# Substitutions in an antibody Fv designed against Prp

The target was the ribosomal processing cysteine protease Prp from Sediminispirochaeta.

Target sequence: MVTVVVSLDEAGIVREMTAEGHALGFAKGENPVCAAVTVLVRTYLRWIEIGGIESVEGEAPKSGVLYASVGKPCRERESLFQGASQFLLTGLSDLHETFPRQCSLRVKRFKE

Starting Fv, numbered sequentially along each chain: VH: EVQLVQSGAEVKKPGASVKVSCKASGYSSAGPIMHWVRQAPGQGLEWMGRIDPNTGETNYAQKFQGRVTMTRDTSISTAYMELSRLRSDDTAVYYCARFLFAYWGQGTLVTVSS VL: QSVLTQPPSVSEAPRQRVTISCSGSSSNILGDSVHWYQQLPGKAPKLLIYYDDLRPAGVSDRFSGSKSGTSASLAISGLQSEDEADYYCAALDDSLAVWVFGGGTKLTVL

Backbone model:
């Protein structure tokens, strides 16, 4: 089971993410759920860093674990981050619907 | 825009089968899960099962195991739900739904009567 | 009987606030997320709230969701006559990876 927890602020922006665990039922080295989660989360973080020039704090401290946090965007960029957050959540929600035994998605409120 | 267009109303006798179609116009059949939900007259929503239109993999509610078959034809972006050995308490509106039940078909009334 | 329990009906006056409850278990509401749907008479359901408290584009901020333990709530403020509908909660039950809907709540605006 890959467990993904995202934390949203009041504007609906993903401010914190964790992804942990392994998807059971796949061959060693063939873990499409973990790969898909990794791509979605890393792409969100990289897009914000490169295109946004906003403060991004992220760590992948060891195999099977990813932690990341994103600083609050300025008002001019709020819509962009809301759109990116919706994109990320849509992808994660689709993984949860497609692989309900291999992917769990939880959404929490971000505490400032 | 995602649109789900279902086949028309049907009247069936007990013991027969019904096959409802759901065309996902405006989006590729390679998209996400298609759900089927029914609603008997004056009753609530009842999840029947789902199909992955890309792989054809299905998962059915226990109540319908052995009577329901969900299929798809990717060449025409259409999903199907077939319910066999119909009985009067299968009279309901049958819906297809997608994207965490955000998009619903218009519903198909299936009436089972002698 | 529904796995998710909702009151069969609620009513409240225009411009007031109403809350619709949804009670479940550790395998659905507590362990997963709750989604809410509005069904106007003769219509297909419409997504109102997803992942406990998120609103899709086009849904009024008069609608809000919350969750505590194995229970969830939909709140509707500033009630209007067009809010008269049936309301359903839904969740994935992770014990069998199946979706469950509440029995529905009929809202009347008096």
């Amino acid at each position: 089971m890959v467990t993904v927890v995202v934390s949203l602020d009041e504007a609906g922006i993903v401010r914190e993410m964790t992804a942990e665990g392994h998807a059971l039922g796949f061959a060693k080295g063939e873990n499409p759920v973990c790969a898909a989660v990794t791509v979605l989360v890393r792409t969100y973080l990289r897009w914000i860093e490169i295109g946004g020039i906003e403060s991004v704090e992220g760590e992948a401290p060891k195999s099977g674990v990813l932690y990341a946090s994103v600083g609050k965007p300025c008002r001019e960029r709020e819509s962009l981050f809301q759109g990116a957050s919706q994109f990320l959540l849509t992808g994660l929600s689709d993984l949860h619907e497609t692989f309900p035994r291999q992917c769990s998605l939880r959404v929490k409120r971000f505490k400032e | 825009e995602v649109q789900l267009v279902q086949s028309g109303a049907e009247v069936k006798k007990p013991g027969a089968s019904v096959k409802v179609s759901c065309k996902a116009s405006g989006y590729s059949s390679a998209g996400p899960i298609m759900h089927w939900v029914r609603q008997a007259p004056g009753q609530g929503l009842e999840w029947m099962g789902r199909i992955d239109p890309n792989t054809g993999e299905t998962n059915y509610a226990q109540k319908f195991q052995g009577r329901v078959t969900m299929t798809r034809d990717t060449s025409i972006s259409t999903a199907y739900m077939e319910l066999s050995r119909l009985r009067s308490d299968d009279t309901a509106v049958y819906y297809c739904a997608r994207f965490l039940f955000a998009y619903w078909g218009q519903g198909t009334l299936v009436t089972v009567s002698s | 009987q529904s796995v998710l329990t909702q009151p069969p009906s609620v009513s409240e006056a225009p411009r007031q606030r109403v809350t619709i409850s949804c009670s479940g278990s550790s395998s659905n509401i507590l362990g997963d997320s709750v989604h809410w749907y509005q069904q106007l008479p003769g219509k297909a359901p419409k997504l109102l709230i997803y992942y406990d408290d998120l609103r899709p584009a086009g849904v009024s901020d008069r609608f809000s969701g919350s969750k505590s333990g194995t229970s969830a709530s939909l709140a509707i403020s500033g009630l209007q006559s067009e809010d008269e509908a049936d309301y359903y909660c839904a969740a994935l039950d992770d014990s069998l990876a199946v979706w469950v809907f509440g029995g529905g709540t009929k809202l009347t605006v008096l």

All structures and outcomes here came from computation, and none was measured.

## Step 1. Light-chain G31R

G31R replaced a CDR-L1 glycine that only grazed target Arg106. Predicted affinity was lower than for the starting design, which was retained. A backbone hydrogen bond formed with Arg106, but light-chain Tyr51 stopped packing against target Ser93. The loop may have had little room for a side chain here.

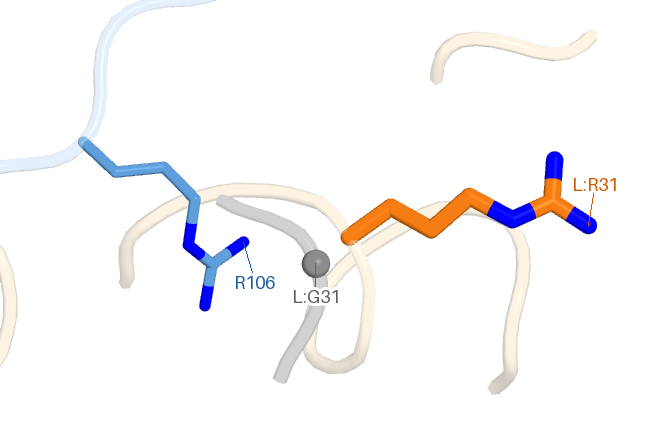
Light-chain G31R near target Arg106, with the old residue in gray, the new side chain in orange and the target in blue. The close-ups each come from a single predicted structure, whose polar contacts are dashed; a bond that most other predictions lack is treated as absent in the text.

## Step 2. Light-chain S33R

Light-chain Ser33, in CDR-L1, made marginal contact with target Leu105. S33R was predicted to be very damaging and was dropped. The variant could not be placed on the target with confidence, so crowding by the long, charged arginine is only a guess.

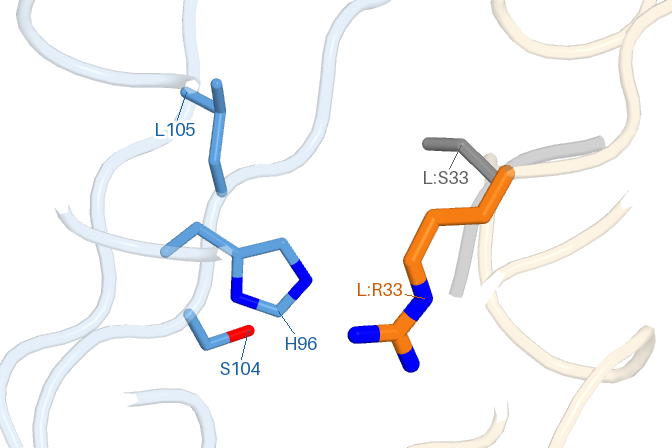
Light-chain S33R with target His96, Ser104 and Leu105.

## Step 3. Light-chain L92T

L92T put a smaller, polar residue in place of a CDR-L3 leucine that brushed target His96 and Pro100. The result was a much poorer predicted binder, and the starting design stood. No reliable pose emerged. Given its faint contacts, the leucine may have mattered mainly for the shape of its loop.

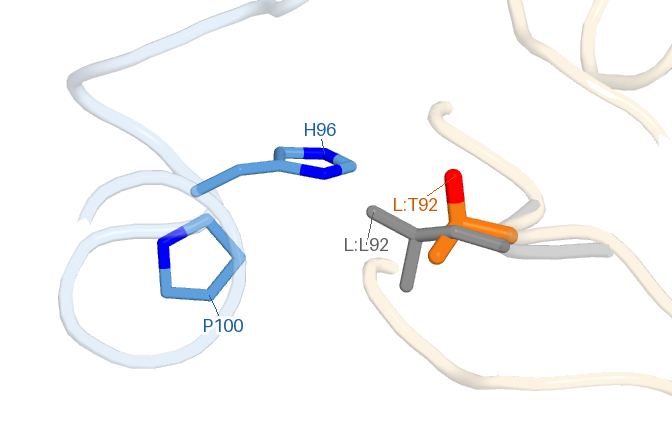
Light-chain L92T beside target His96 and Pro100.

## Step 4. Heavy-chain I33V and T55S

I33V shortened a CDR-H1 isoleucine lying against target Glu97 and Thr98, while T55S trimmed a CDR-H2 threonine with no consistent target contact. The pair was predicted to be helpful, and both were carried forward in the best design so far. Val33 rested against Glu97 alone in this model, and Ser55 remained unengaged. These contacts did not explain the gain, and neither substitution was tested separately.

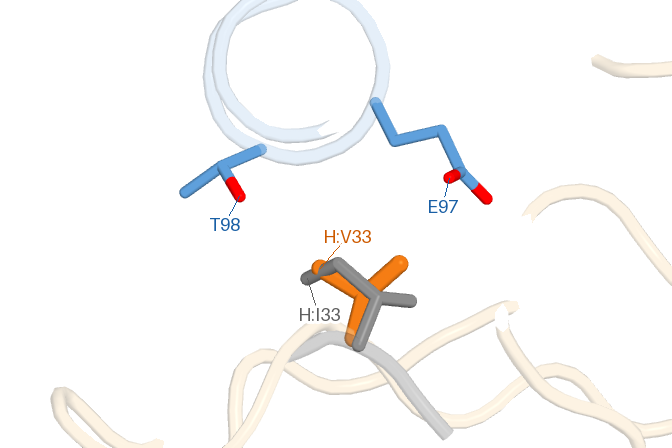
Heavy-chain I33V with target Glu97 and Thr98.

## Step 5. Heavy-chain L100F

L100F enlarged a CDR-H3 leucine that lay against Glu97 on the target helix and made a backbone hydrogen bond to it. Predicted affinity was far lower than for the best design so far, so leucine stayed. Phenylalanine preserved those interactions, but light-chain Tyr51 lost its hydrogen bond to target Ser93. The ring may have disturbed how the neighbouring light chain met the helix.

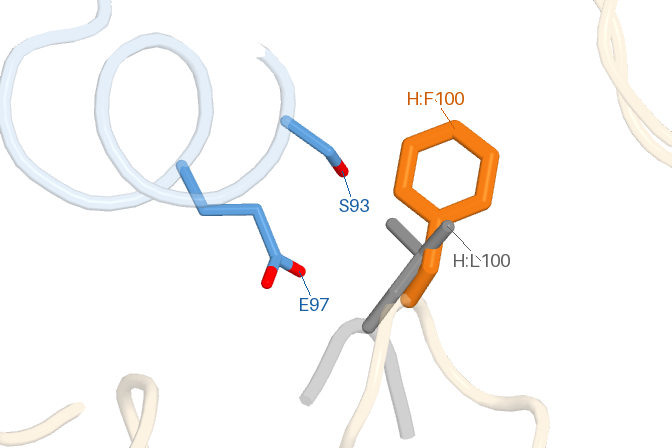
Heavy-chain L100F with target Ser93 and Glu97.

## Step 6. Heavy-chain F99G

Heavy-chain Phe99, also in CDR-H3, only skimmed target Glu97. Removing its ring with F99G was predicted to be very harmful, and the change was discarded. Glycine made similarly faint contact, so the explanation may lie within the antibody, where the ring could have braced the loop.

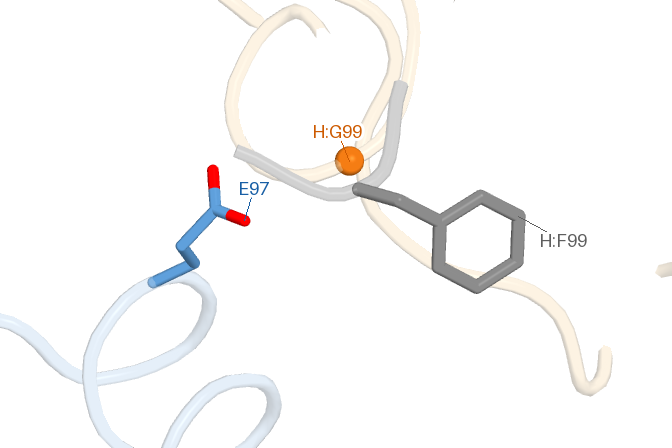
Heavy-chain F99G near target Glu97.

## Step 7. Light-chain S33T and Y51H

S33T altered a serine in glancing contact with target Leu105 and Arg106. Y51H replaced a CDR-L2 tyrosine that hydrogen-bonded to target Ser93 and lay across Ser93, Leu105 and Val107. Together they gave a poorer predicted binder, and neither was kept.

Thr33 packed against target Arg106 and Val107, while His51 retained the hydrogen bond but packed only against Val107. Light-chain Leu30 lost its backbone hydrogen bond to Arg106, and light-chain Leu54 came away from Val107. The smaller ring may have covered the hydrophobic strand less well, though the threonine could also have contributed.

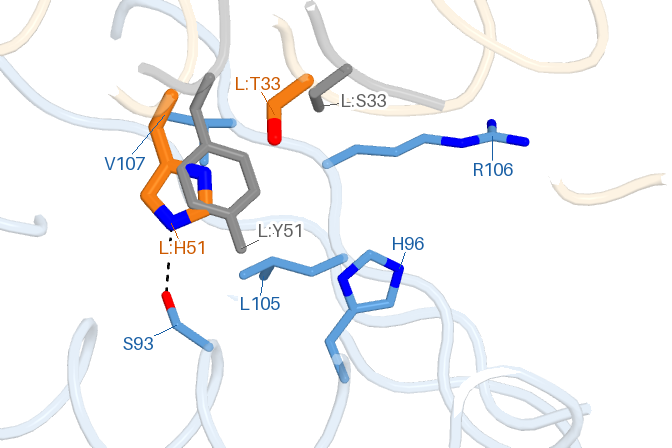
Light-chain Y51H and S33T with target Ser93, His96, Leu105, Arg106 and Val107.

## Step 8. Light-chain G31L

G31L placed leucine at the glycine that grazed target Arg106. It was predicted to be harmful and was not retained. As with arginine, position 31 gained a backbone hydrogen bond to Arg106. However, light-chain Leu30 lost its own bond to that residue, and light-chain Leu96 lost its backbone bond to target Arg101. With both a charged and a hydrophobic replacement disfavored, glycine's small size or backbone freedom probably mattered.

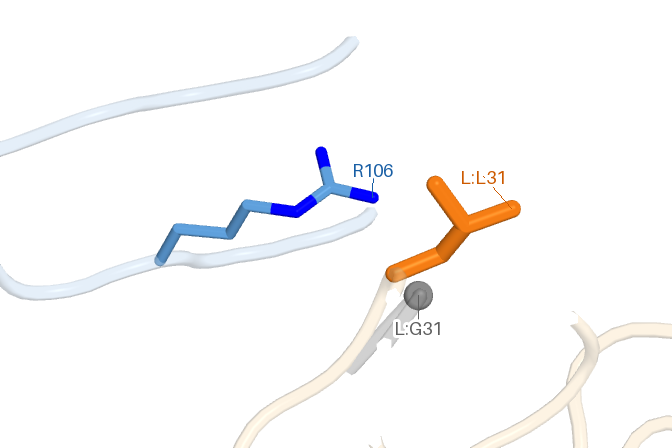
Light-chain G31L beside target Arg106.

## Step 9. Light-chain Y51R

Y51R replaced the tyrosine spanning target Ser93, Leu105 and Val107. Predicted affinity fell sharply, leaving the best design so far unchanged. There was no dependable pose from which to read contacts, but a flexible, charged side chain was plausibly a poor match for this largely nonpolar patch.

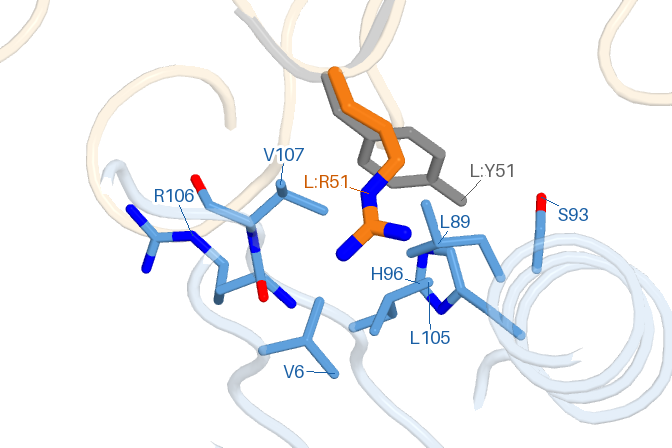
Light-chain Y51R laid onto the earlier design's pose, with target residues including Leu89, Ser93, Leu105 and Val107.

## Step 10. Light-chain D94S

D94S removed a negative charge from a CDR-L3 position with no persistent target contact. The substitution was predicted to be advantageous and joined heavy-chain I33V and T55S in the best design so far. Serine did not engage the target either, so the contacts offered no explanation. An effect on loop conformation or overall charge was possible.

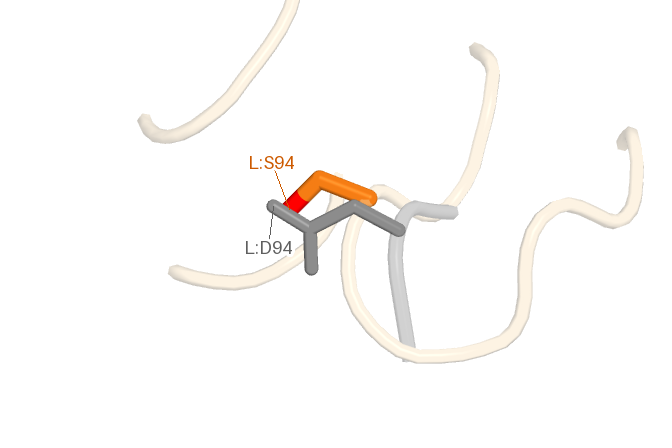
Light-chain D94S, with no target residue near enough to be drawn.

## Step 11. Heavy-chain F99G

F99G recurred on the updated design, where the phenylalanine lightly touched target Asp94 and Glu97. The variant was a poorer predicted binder and was set aside, although the penalty was smaller than in step 6. Glycine kept only the faint Glu97 contact, and the result again suggested a supporting role for the ring.

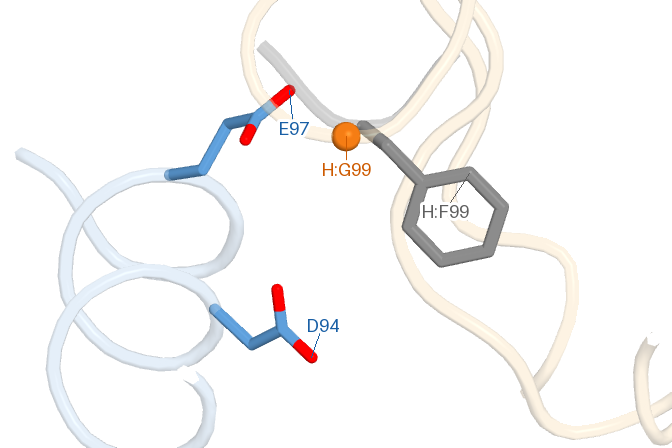
Heavy-chain F99G with target Asp94 and Glu97.

## Step 12. Light-chain Y51L

Y51L exchanged the tyrosine on target Ser93, Leu105 and Val107 for an aliphatic residue. This was predicted to be severely damaging, and tyrosine remained. Leucine packed only against Val107 and had no hydroxyl to offer Ser93. Light-chain Leu54 also left Val107, and light-chain Leu96 lost its bond to target Arg101. Hydrophobicity alone apparently could not replace tyrosine's reach and polar tip.

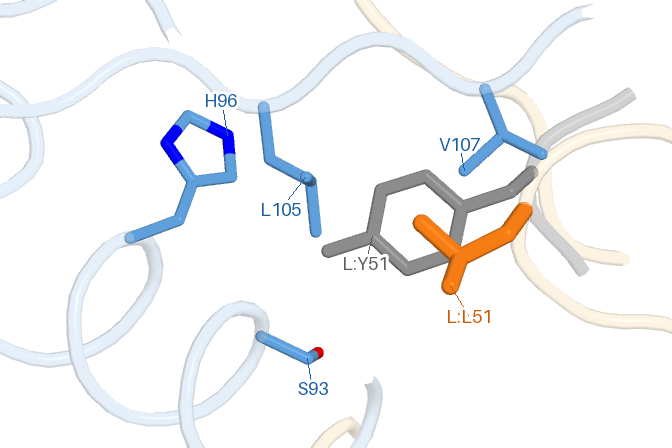
Light-chain Y51L with target Ser93, His96, Leu105 and Val107.

## Step 13. Heavy-chain H35Y and N59K

H35Y replaced a CDR-H1 histidine hydrogen-bonded to target Glu97, and N59K a CDR-H2 asparagine that just reached target Arg101. Predicted affinity was much lower, and both were dropped.

The Fv shifted on the target. Tyr35 bonded to and packed against Glu97, while Lys59 found no lasting partner. Heavy-chain Arg50 traded its hydrogen bond to the target Thr98 backbone for a salt bridge with Glu97, and heavy-chain Val33 lost its packing on the helix. Tyrosine's bulk may have forced the shift, but a lysine near Arg101 could also have been unfavorable.

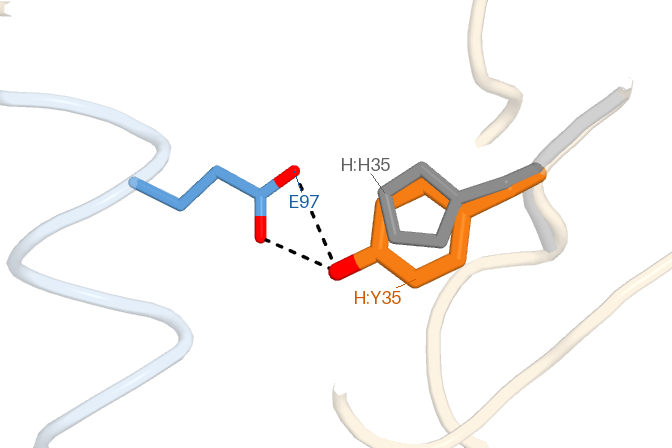
Heavy-chain H35Y at target Glu97, with the old binder laid onto the new pose.

## Step 14. Light-chain Y51V and D53L

Y51V shortened the tyrosine over target Ser93, Leu105 and Val107, while D53L removed a CDR-L2 aspartate salt-bridged to target Arg109. The combination was predicted to be strongly harmful and went no further. Val51 still met Leu105 and Val107 but lost Ser93, and Leu53 lay against Val107 and Arg109. CDR-L3 also lost contacts with target Pro100 and Arg101. Judging from the single substitutions at position 51, losing tyrosine was a likely cause, though the effects were not separated.

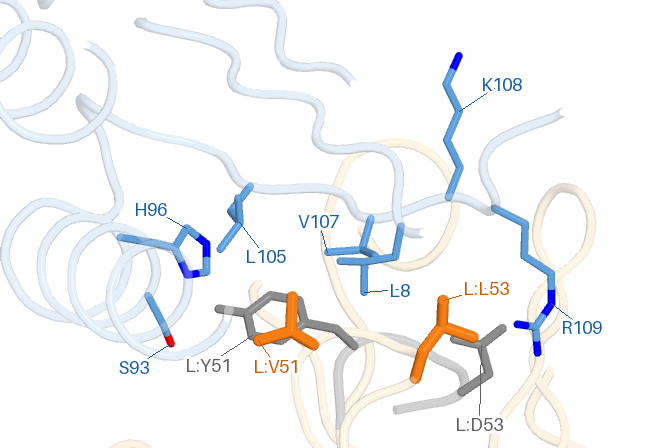
Light-chain Y51V and D53L with target residues including Ser93, Leu105, Val107 and Arg109.

## Step 15. Heavy-chain H35K

H35K changed only the histidine that hydrogen-bonded to target Glu97. It produced a far poorer predicted binder, so histidine stayed. Lysine formed a salt bridge with Glu97, and light-chain Trp99 gained a hydrogen bond to it, but heavy-chain Leu100 lost its backbone bond there. Light-chain Tyr51 packing on target Ser93 and the light-chain Leu96 bond to target Arg101 also disappeared. The new charge pair apparently did not repay the disruption around it.

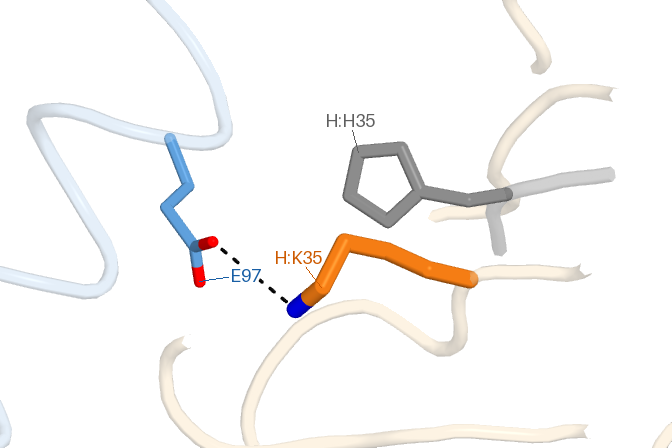
Heavy-chain H35K beside target Glu97.

## Step 16. Light-chain D53F

D53F put an aromatic ring in place of the aspartate paired with target Arg109. Predicted affinity was higher, and the substitution was kept. Phe53 lay along target Val107, Lys108 and Arg109, although light-chain Leu54 lost contact with target Leu8. Lysine and arginine have long aliphatic stems, and covering this stretch of strand was probably worth more than a salt bridge competing with water.

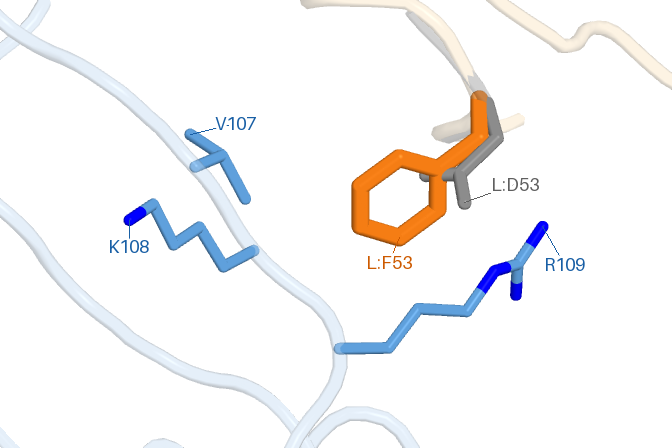
Light-chain D53F with target Val107, Lys108 and Arg109.

## Step 17. Light-chain Y51V and A97S

Y51V again replaced the tyrosine on target Ser93, Leu105 and Val107, now with A97S at a CDR-L3 alanine nestled against target Pro100 and Arg101. The pair was predicted to be highly damaging and was rejected.

Val51 reached only Val107, and Ser97 made no stable contact. Light-chain Leu54 moved from target Val107 to Leu8, and heavy-chain Pro32 came away from target Asp94. Both substituted positions lost packing, so either could have contributed.

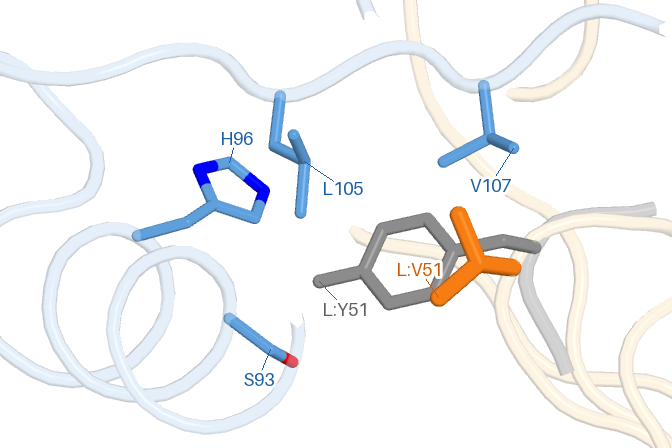
Light-chain Y51V with target Ser93, His96, Leu105 and Val107.

## The final design

The best design overall came from step 16 and carried heavy-chain I33V and T55S with light-chain D94S and D53F. It was a far better predicted binder than the starting Fv, with a confidently modelled interface.

Final sequence: VH: EVQLVQSGAEVKKPGASVKVSCKASGYSSAGPVMHWVRQAPGQGLEWMGRIDPNSGETNYAQKFQGRVTMTRDTSISTAYMELSRLRSDDTAVYYCARFLFAYWGQGTLVTVSS VL: QSVLTQPPSVSEAPRQRVTISCSGSSSNILGDSVHWYQQLPGKAPKLLIYYDFLRPAGVSDRFSGSKSGTSASLAISGLQSEDEADYYCAALDSSLAVWVFGGGTKLTVL

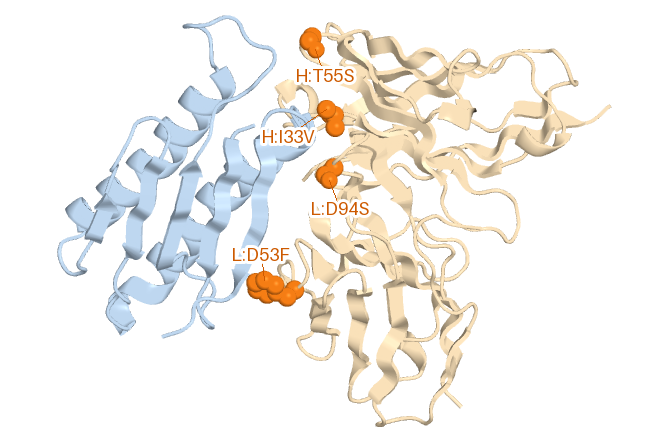
The final complex, with the target in pale blue, the binder in pale orange and side chains that differ from the start as orange spheres.

## What the predictions favor against Prp

Along the target strand from Leu105 to Arg109, the predictions favored aromatic side chains in CDR-L2. Light-chain Tyr51 covered Leu105 and Val107 while hydrogen-bonding to Ser93 on the target helix, and every variant lacking it fared worse. At light-chain position 53, phenylalanine was preferred to aspartate despite the basic residues opposite.

On the helix, target Glu97 was best served by hydrogen bonds from heavy-chain His35 and the Leu100 backbone, with heavy-chain Val33 packed alongside. Light-chain Asp32 bonded to target His96 and heavy-chain Arg50 to the target Thr98 backbone, while the small, nonpolar light-chain Ala97 fitted against target Pro100 and Arg101. The models argued against lysine at heavy-chain position 35, even with its salt bridge, and against phenylalanine at heavy-chain position 100.

Faint contact did not make a residue free to change. The predictions favored keeping light-chain Gly31 and Ser33 small, and leaving the hydrophobic bulk of light-chain Leu92 and heavy-chain Phe99 in place, probably because these residues help shape the loops that meet the target.